# Substitutions in a nanobody against an anti-sigma factor antagonist

The starting design is a 125-residue nanobody with no reliably predicted position on its target, an anti-sigma factor antagonist from Eubacteriales. All structures and outcomes here are computed, and none has been confirmed by experiment.

Target sequence: MLDINMKENGKELTVELKGELNVGTSPELEQALKGKLEEVDKLIFDLSGLEYISSAGLRVLLFSHQTVSKNGTMIIRNLTDEVKDIFEVTGFSDAMNIE

Starting design: QVQLVESGGGSVQAGGSLRLSCAASGSVSSVEIYGWFRQAPGKEREGVAALDGDGKPLYYANSVKGRFTVSLDNAKNTVYLQMNSLKPEDTALYYCAAAPIFRFNPDLPENYDYWGQGTQVTVSA

Backbone model:
């Protein structure tokens, strides 16, 4: 189960995720982001409700980072302990702007 | 443990094509990412292309975009690198690599645990 809440404020997009981002739910996030990332200067993922992320989920974050970094900035906020550990072993914690 | 065996290298004229194969065996179900790397004499090993364990492409080096295609045949556990419009600059020893953990920088050799022996590609002017 994944709940996706998106807020647009000018060229800033905030994406709040609750639940699990895995092979079954990652397509929902991909579809929600489709066409939106090229327009923003700032993309914020609020992961305070994200309990788990798999490689499929990390792939979506990688593509989002690559797309937004062409013209803006991607920020990760509020990592849970388990997702933080995954970010550290996969190298995402060193590569991402985490607040 | 995962074993990787590359094949398909050889000599070809500029503008030609080659298809490299990387046969994976052992604990292949644990592989999260496959990568192709190359190393020319006197240069550092560089990432060429990468795909995940489902065969979805993750990375192409700028120097090969539009000319090279990476793919995975899950039934044969074999990764392919189709190389078209080859240039003398593509001359190198090509390596297949694999890792059980998906990592942010799939172009970095240090993020891969298993490596093949390499197959030589030589492109003459």
């Amino acid at each position: 189960m994944l709940d996706i809440n998106m807020k647009e404020n000018g060229k800033e997009l905030t994406v709040e995720l609750k639940g699990e981002l895995n092979v079954g739910t990652s397509p929902e996030l991909e579809q929600a982001l489709k066409g939106k990332l090229e327009e923003v200067d700032k993309l914020i993922f609020d992961l305070s409700g994200l309990e788990y992320i798999s490689s499929a989920g990390l792939r979506v974050l990688l593509f989002s980072h690559q797309t937004v970094s062409k013209n803006g900035t991607m920020i990760i906020r509020n990592l849970t302990d388990e997702v933080k550990d995954i970010f550290e072993v996969t190298g995402f914690s060193d590569a991402m702007n985490i607040e | 443990q995962v074993q990787l065996v590359e094949s398909g290298g050889g000599s070809v004229q500029a503008g030609g094509s080659l298809r490299l194969s990387c046969a994976a065996s052992g604990s292949v179900s644990s592989v999260e990412i496959y990568g192709w790397f190359r190393q020319a004499p006197g240069k550092e090993r560089e990432g060429v292309a990468a795909l995940d364990g489902d065969g979805k492409p993750l990375y192409y080096a700028n120097s090969v975009k539009g000319r090279f295609t990476v793919s995975l045949d899950n039934a044969k556990n074999t990764v392919y690198l189709q190389m078209n419009s080859l240039k003398p600059e593509d001359t190198a020893l090509y390596y297949c690599a694999a890792a059980p953990i998906f990592r942010f920088n799939p172009d970095l050799p240090e993020n891969y645990d298993y490596w093949g022996q390499g197959t030589q590609v030589t492109v003459s002017a």

Numbering is sequential along each chain, not by an antibody scheme. Residues belong to the binder unless assigned to the target, and CDR1, CDR2 and CDR3 are its variable loops. Each step is built on and compared with the best design so far, called the reference.

## Step 1: lysine 56 to phenylalanine, phenylalanine 102 to tryptophan

How does the design fare with Phe56 in CDR2 and Trp102 in CDR3?

It ranks lower, so the start remains the reference. One substitution removes a charge and the other enlarges a ring, but neither design is placed reliably enough for contacts to explain the result.

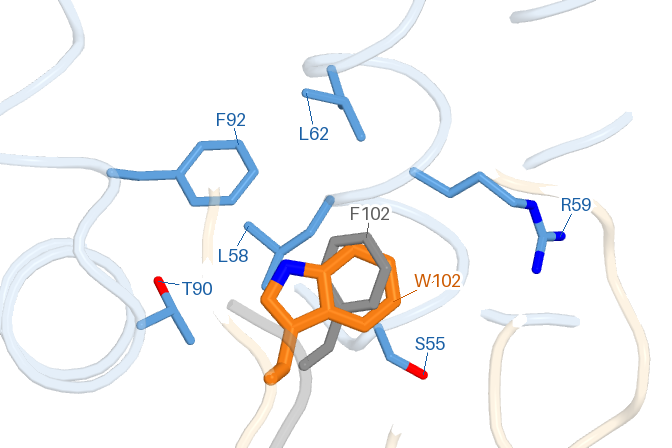
Phenylalanine 102 to tryptophan, with the old side chain gray, the new one orange and target residues, including Leu58, Leu62 and Phe92, blue. In every panel, a dashed line is a polar contact in that particular model; the description keeps to bonds found in a majority of the models.

## Step 2: asparagine 105 to tryptophan

What happens when a small CDR3 amide becomes the bulky Trp105?

Predicted affinity is lower, and the substitution is dropped. The binder's position stays uncertain, leaving no structural explanation.

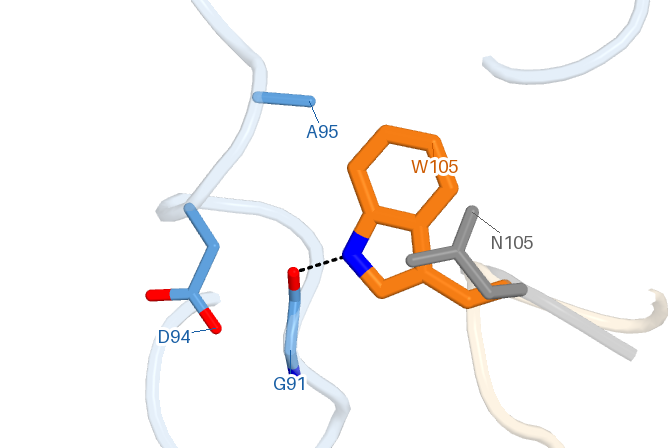
Asparagine 105 to tryptophan, with target Gly91, Asp94 and Ala95.

## Step 3: proline 106 to leucine

What does leucine do in place of Pro106 in CDR3?

It is predicted to improve binding and gives a new reference. The binder now has a well-defined position, although Leu106 only grazes target Leu62. Proline restricts the backbone, so its removal may let the loop settle against the target's helices.

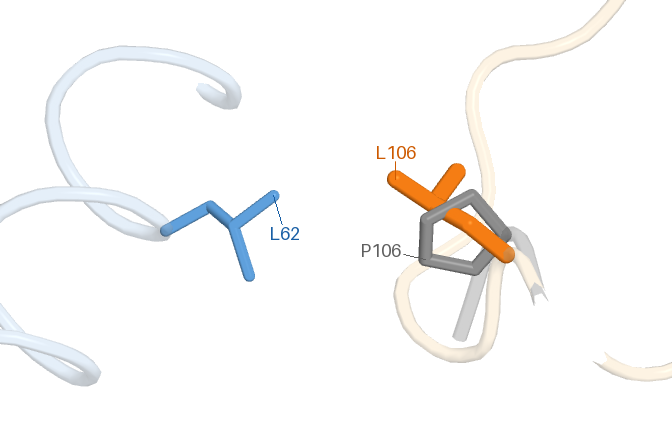
Proline 106 to leucine, with target Leu62.

## Step 4: phenylalanine 104 to leucine

How does leucine compare with the aromatic Phe104 in CDR3?

It ranks far lower and is discarded. Phe104 rests against target Leu62, His65, Phe92, Ala95 and Met96, and shares a backbone-to-backbone hydrogen bond with target Thr90. With leucine, the binder's placement becomes uncertain, perhaps because the smaller side chain cannot fill this largely hydrophobic site.

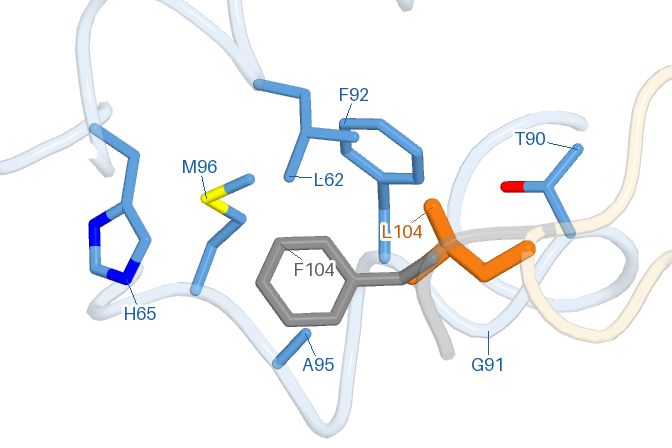
Phenylalanine 104 to leucine, with target residues including Leu62, His65, Phe92 and Met96.

## Step 5: leucine 58 to phenylalanine, phenylalanine 104 to leucine

What if Leu104 in CDR3 comes with Phe58 in CDR2?

The pair greatly underperforms in silico and is dropped. Binder Leu58 lies against target Arg59 in the reference, whereas the variant has no dependable position. Losing Phe104 could suffice to explain this, so the effect of Phe58 is unknown.

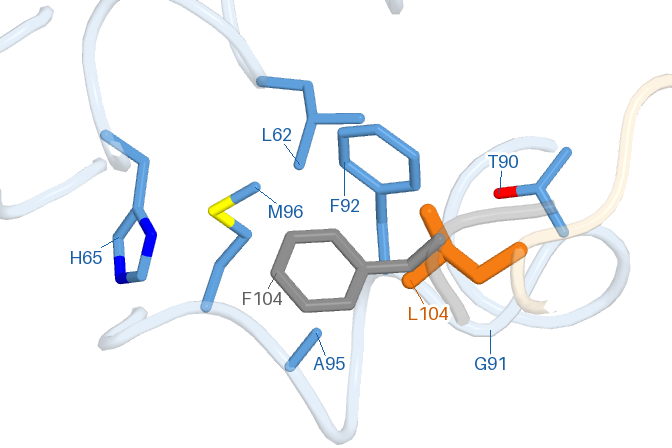
Phenylalanine 104 to leucine in the paired variant, with target residues including Leu62, His65 and Phe92.

## Step 6: glycine 53 to arginine

What follows from placing the long, positive Arg53 in CDR2?

Predicted affinity is essentially unchanged, and the reference stays. Neither residue keeps a contact with the target. Neighboring Asp54 gains a salt bridge to target Arg59, so an added charge pair need not raise the ranking.

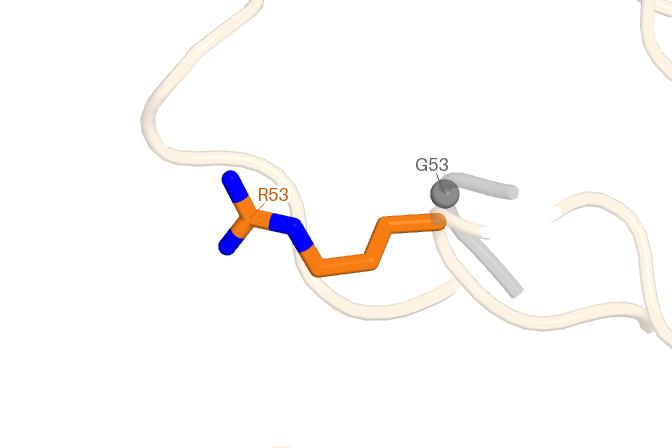
Glycine 53 to arginine, with no target residue close enough to draw.

## Step 7: phenylalanine 102 to histidine

How does a different ring, His102, fare in CDR3?

It is computed to be highly unfavorable and is rejected. Phe102 nestles among target Ser55, Leu58, Arg59, Leu62 and Phe92, while histidine leaves the complex poorly defined. A smaller, more polar ring probably suits those leucines and the phenylalanine less well.

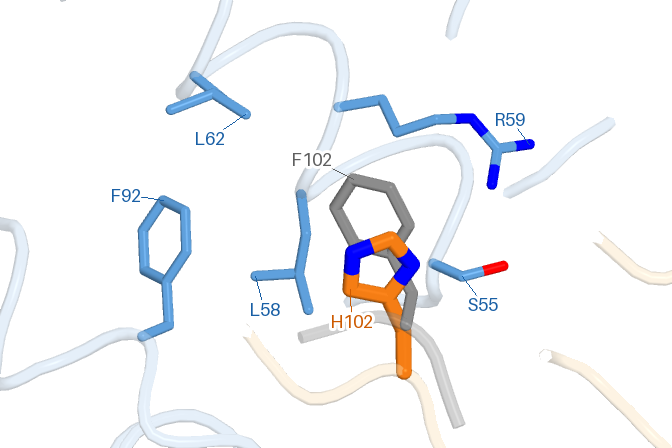
Phenylalanine 102 to histidine, with target Ser55, Leu58, Arg59, Leu62 and Phe92.

## Step 8: aspartate 54 to threonine, leucine 106 to glutamate

What happens when Thr54 removes a negative charge from CDR2 and Glu106 adds one to CDR3?

Predicted affinity is far lower, and neither is kept. Asp54 has no lasting contact, Leu106 brushes target Leu62, and the variant cannot be placed reliably. A charge beside that leucine may be costly, but the two effects cannot be separated.

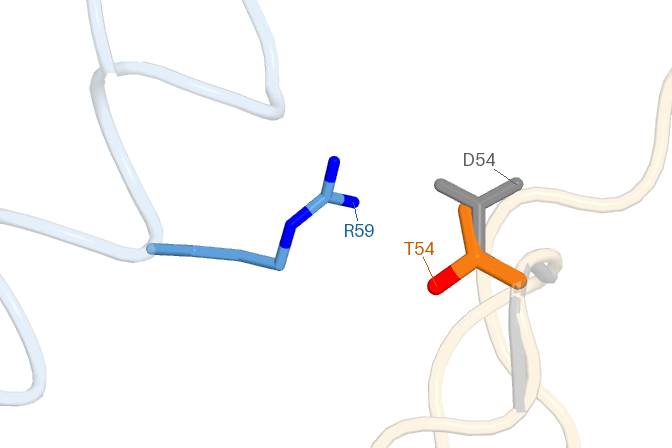
Aspartate 54 to threonine, laid onto the earlier design's pose, with target Arg59.

## Step 9: lysine 56 to tyrosine, alanine 99 to lysine, proline 100 to threonine

How does Tyr56 in CDR2 fare alongside Lys99 and Thr100 in CDR3?

The trio ranks far lower and is set aside. Lys56 skims target Glu30, while Ala99 and Pro100 hold no regular contacts. The variant's position is unresolved, possibly through a change in CDR3 shape, though no single substitution can be blamed.

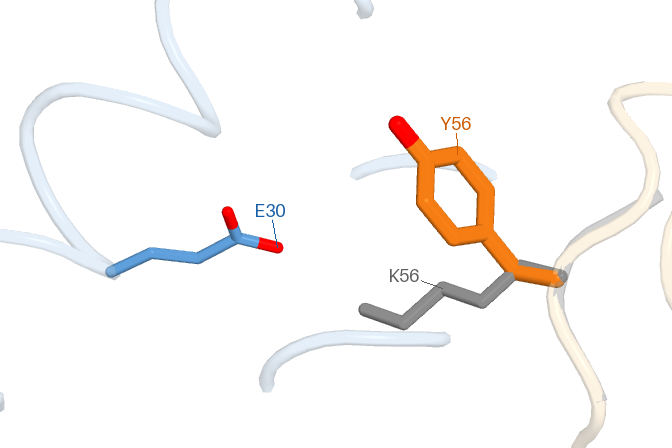
Lysine 56 to tyrosine, laid onto the earlier design's pose, with target Glu30.

## Step 10: arginine 103 to proline

What does Pro103 do between the two phenylalanines of CDR3?

It is predicted to impair binding severely, so Arg103 stays. Arginine leans on target Thr90, whereas the proline variant has no clear placement. Proline lacks an amide hydrogen and constrains the backbone, which may misalign both neighboring rings.

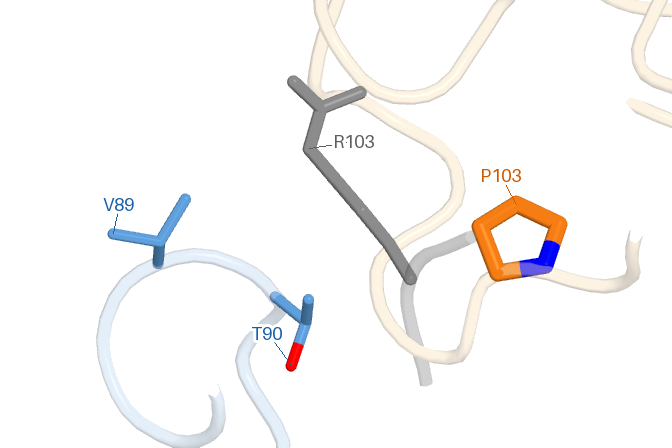
Arginine 103 to proline, with target Val89 and Thr90.

## Step 11: lysine 56 to tyrosine, asparagine 105 to tryptophan

What comes of pairing Tyr56 in CDR2 with Trp105 in CDR3?

Predicted affinity is far higher, and this becomes the reference. Position 56 trades a glancing contact with target Glu30 for packing against target Arg59, an arrangement that suits aromatic rings. Trp105 reaches target Ala95, where asparagine has no consistent partner.

Binder Leu58 also gains contact with target Phe63, and Ile101 with target Val89, while target Arg59 loses its salt bridge to binder Glu32 and its packing with binder Asp52. Neither substitution earns sole credit. Since Trp105 alone ranks lower in step 2, its value appears to depend on context.

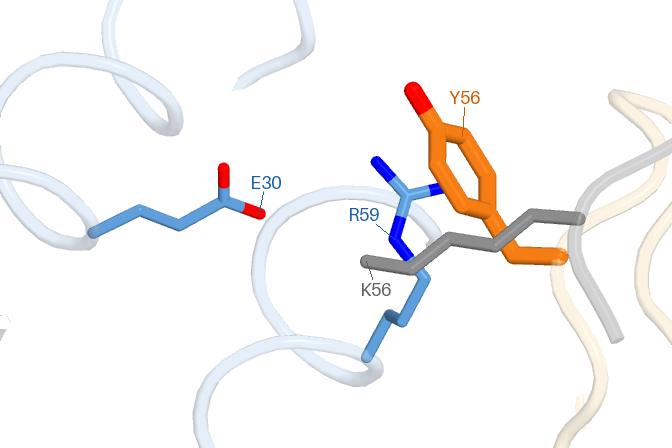
Lysine 56 to tyrosine, with target Glu30 and Arg59.

## Step 12: tryptophan 105 to valine

How does the compact Val105 compare in CDR3?

It underperforms in silico, and Trp105 stays. The contact with target Ala95 disappears, suggesting that a hydrophobic side chain here also needs reach.

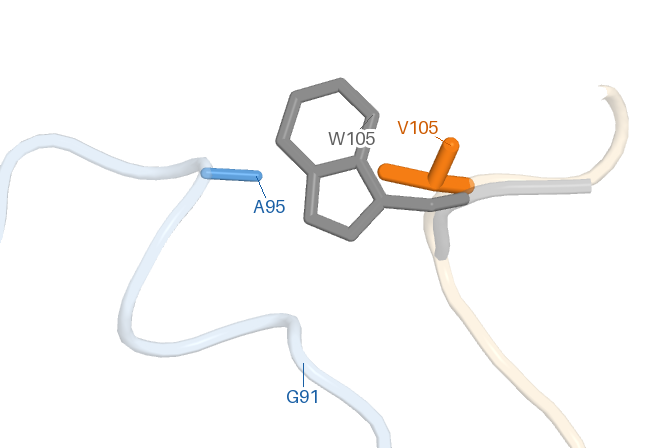
Tryptophan 105 to valine, with target Gly91 and Ala95.

## Step 13: tyrosine 56 to asparagine, isoleucine 101 to phenylalanine

What if Asn56 takes a ring from CDR2 while Phe101 adds one to CDR3?

The pair is computed to be strongly unfavorable and is discarded. In the reference, Tyr56 meets target Arg59 and Ile101 meets target Val89; the variant's position is uncertain. Lost packing at 56, crowding at 101 or both could be responsible.

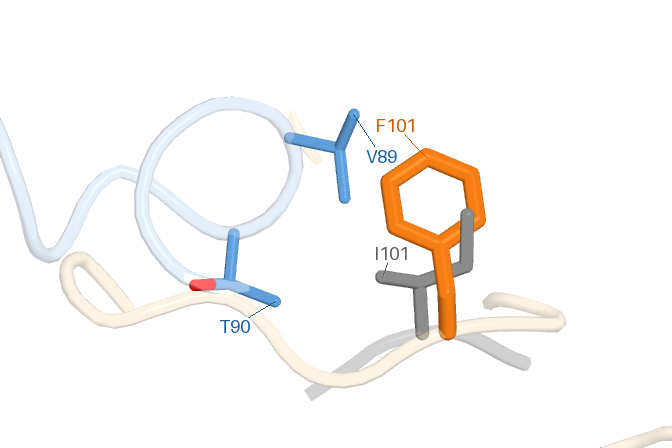
Isoleucine 101 to phenylalanine, with target Val89 and Thr90.

## Step 14: phenylalanine 104 to tryptophan, leucine 106 to methionine

How do Trp104 and Met106 fare together in CDR3?

They rank far lower and are dropped. Both keep their predecessors' contacts, including the backbone hydrogen bond from 104 to target Thr90, and Trp105 adds contacts with target Gly91 and Asp94. The contacts therefore do not explain the decline.

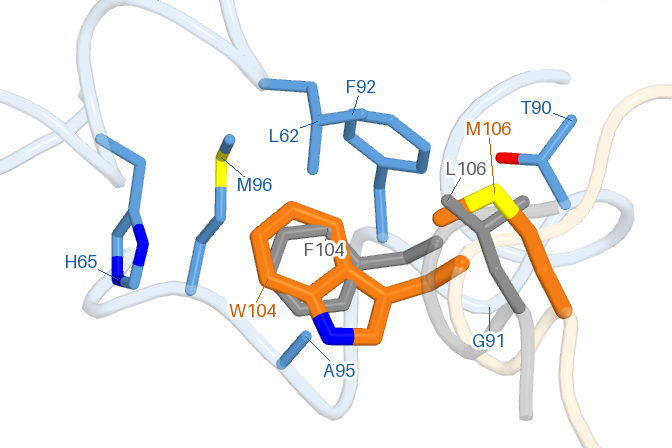
Phenylalanine 104 to tryptophan and leucine 106 to methionine, with target residues including Leu62, His65 and Phe92.

## Step 15: leucine 58 to proline, isoleucine 101 to methionine

What results from Pro58 in CDR2 with Met101 in CDR3?

Predicted affinity is much lower, so the reference stands. Proline loses binder Leu58's packing against target Arg59, Leu62 and Phe63 and its backbone hydrogen bond to target Gln66. Met101 keeps target Val89 and adds target Thr90. Binder Glu32 and Asp52 regain target Arg59, and Tyr56 hydrogen-bonds to target Glu30. The losses at 58 plausibly outweigh these gains, although neither substitution is tested alone.

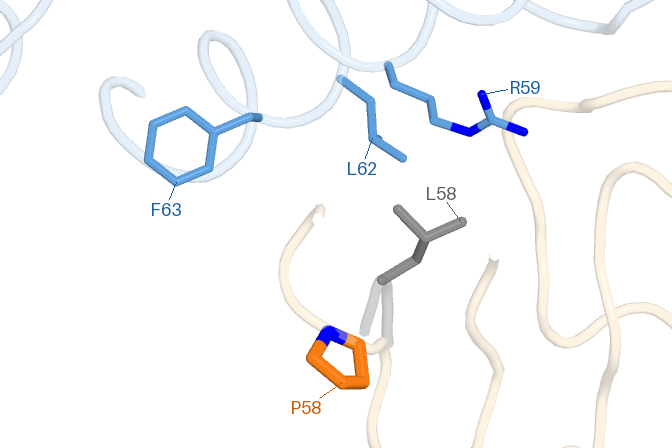
Leucine 58 to proline, with target Arg59, Leu62 and Phe63.

## Step 16: valine 28 to threonine, proline 57 to alanine, arginine 103 to lysine

What happens with Thr28 in CDR1, Ala57 in CDR2 and Lys103 in CDR3?

The variant outperforms the reference in silico and replaces it. Position 28 still has no stable contact, 57 still grazes target Phe63, and 103 still rests on target Thr90. These contacts reveal neither the cause nor which substitution matters.

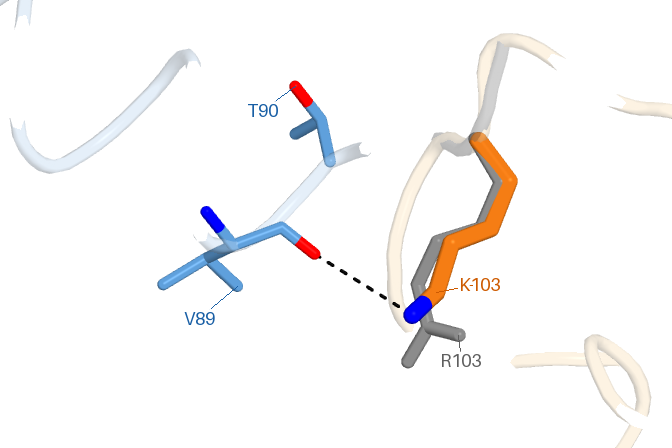
Arginine 103 to lysine, with target Val89 and Thr90.

## Step 17: glutamate 32 to phenylalanine

What does Phe32 do in place of an acidic CDR1 residue?

It is predicted to impair binding greatly and is rejected. Glu32 hydrogen-bonds to target Ser55, while phenylalanine finds no lasting partner. The binder shifts, and its Leu58 loses both packing with target Leu62 and the hydrogen bond to target Gln66. The polar contact may therefore help orient the binder.

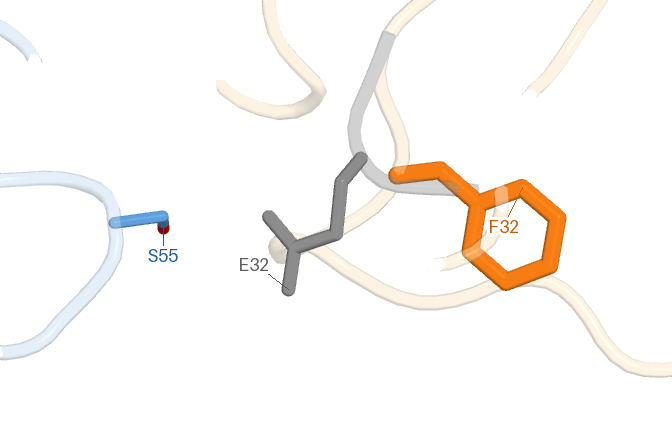
Glutamate 32 to phenylalanine, with target Ser55.

## Step 18: alanine 99 to asparagine

How does the larger, polar Asn99 fare in CDR3?

It is computed to be favorable and is kept. Neither residue consistently touches the target, so contacts offer no explanation, though an effect on loop shape is possible.

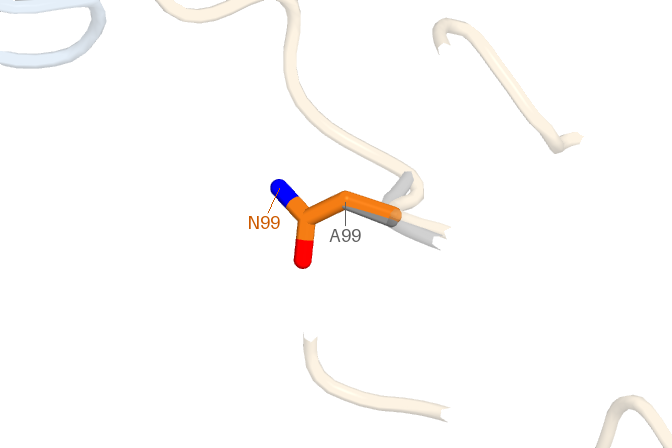
Alanine 99 to asparagine, with no target residue close enough to draw.

## The final design

The design from step 18 is the overall best, with far higher predicted affinity than the start. It carries the new residues Thr28, Tyr56, Ala57, Asn99, Lys103, Trp105 and Leu106.

Final sequence: QVQLVESGGGSVQAGGSLRLSCAASGSTSSVEIYGWFRQAPGKEREGVAALDGDGYALYYANSVKGRFTVSLDNAKNTVYLQMNSLKPEDTALYYCAANPIFKFWLDLPENYDYWGQGTQVTVSA

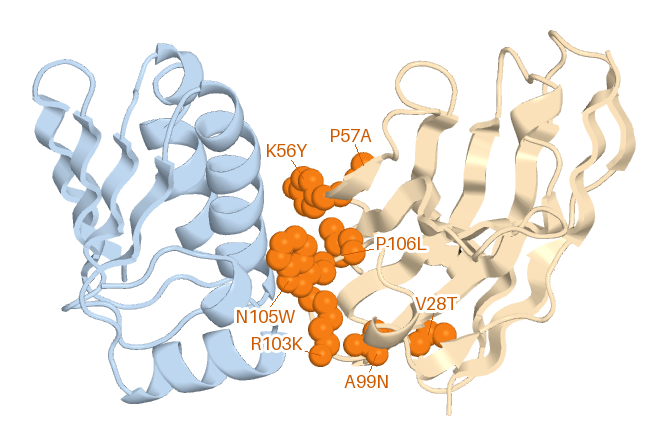
The whole final complex, with the target pale blue, the binder pale orange and side chains that differ from the start as orange spheres.

## What this target wants from a binder

The predictions favor a hydrophobic CDR3 against the target's helices, centered on Phe102 and Phe104, which both meet target Leu62 and Phe92. Around them, aliphatic Ile101 covers target Val89 and the large Trp105 reaches target Ala95. The long Lys103 lies on target Thr90 and, in the final model, hydrogen-bonds to the backbone of target Val89. Leucine is favored over proline at 106, and asparagine over alanine at 99, despite little direct contact.

In the other loops, the favored design surrounds target Arg59 with aromatic Tyr56, aliphatic Leu58 and a salt bridge from Asp52. Binder Leu58 also engages target Leu62, Phe63 and Gln66, while polar Glu32 hydrogen-bonds to target Ser55.

The predictions disfavor histidine at 102, proline at 103, leucine at 104, valine at 105 and phenylalanine at 32. Proline at 58, phenylalanine at 101, tryptophan at 104 and glutamate at 106 also warrant caution, though each appears only alongside another substitution.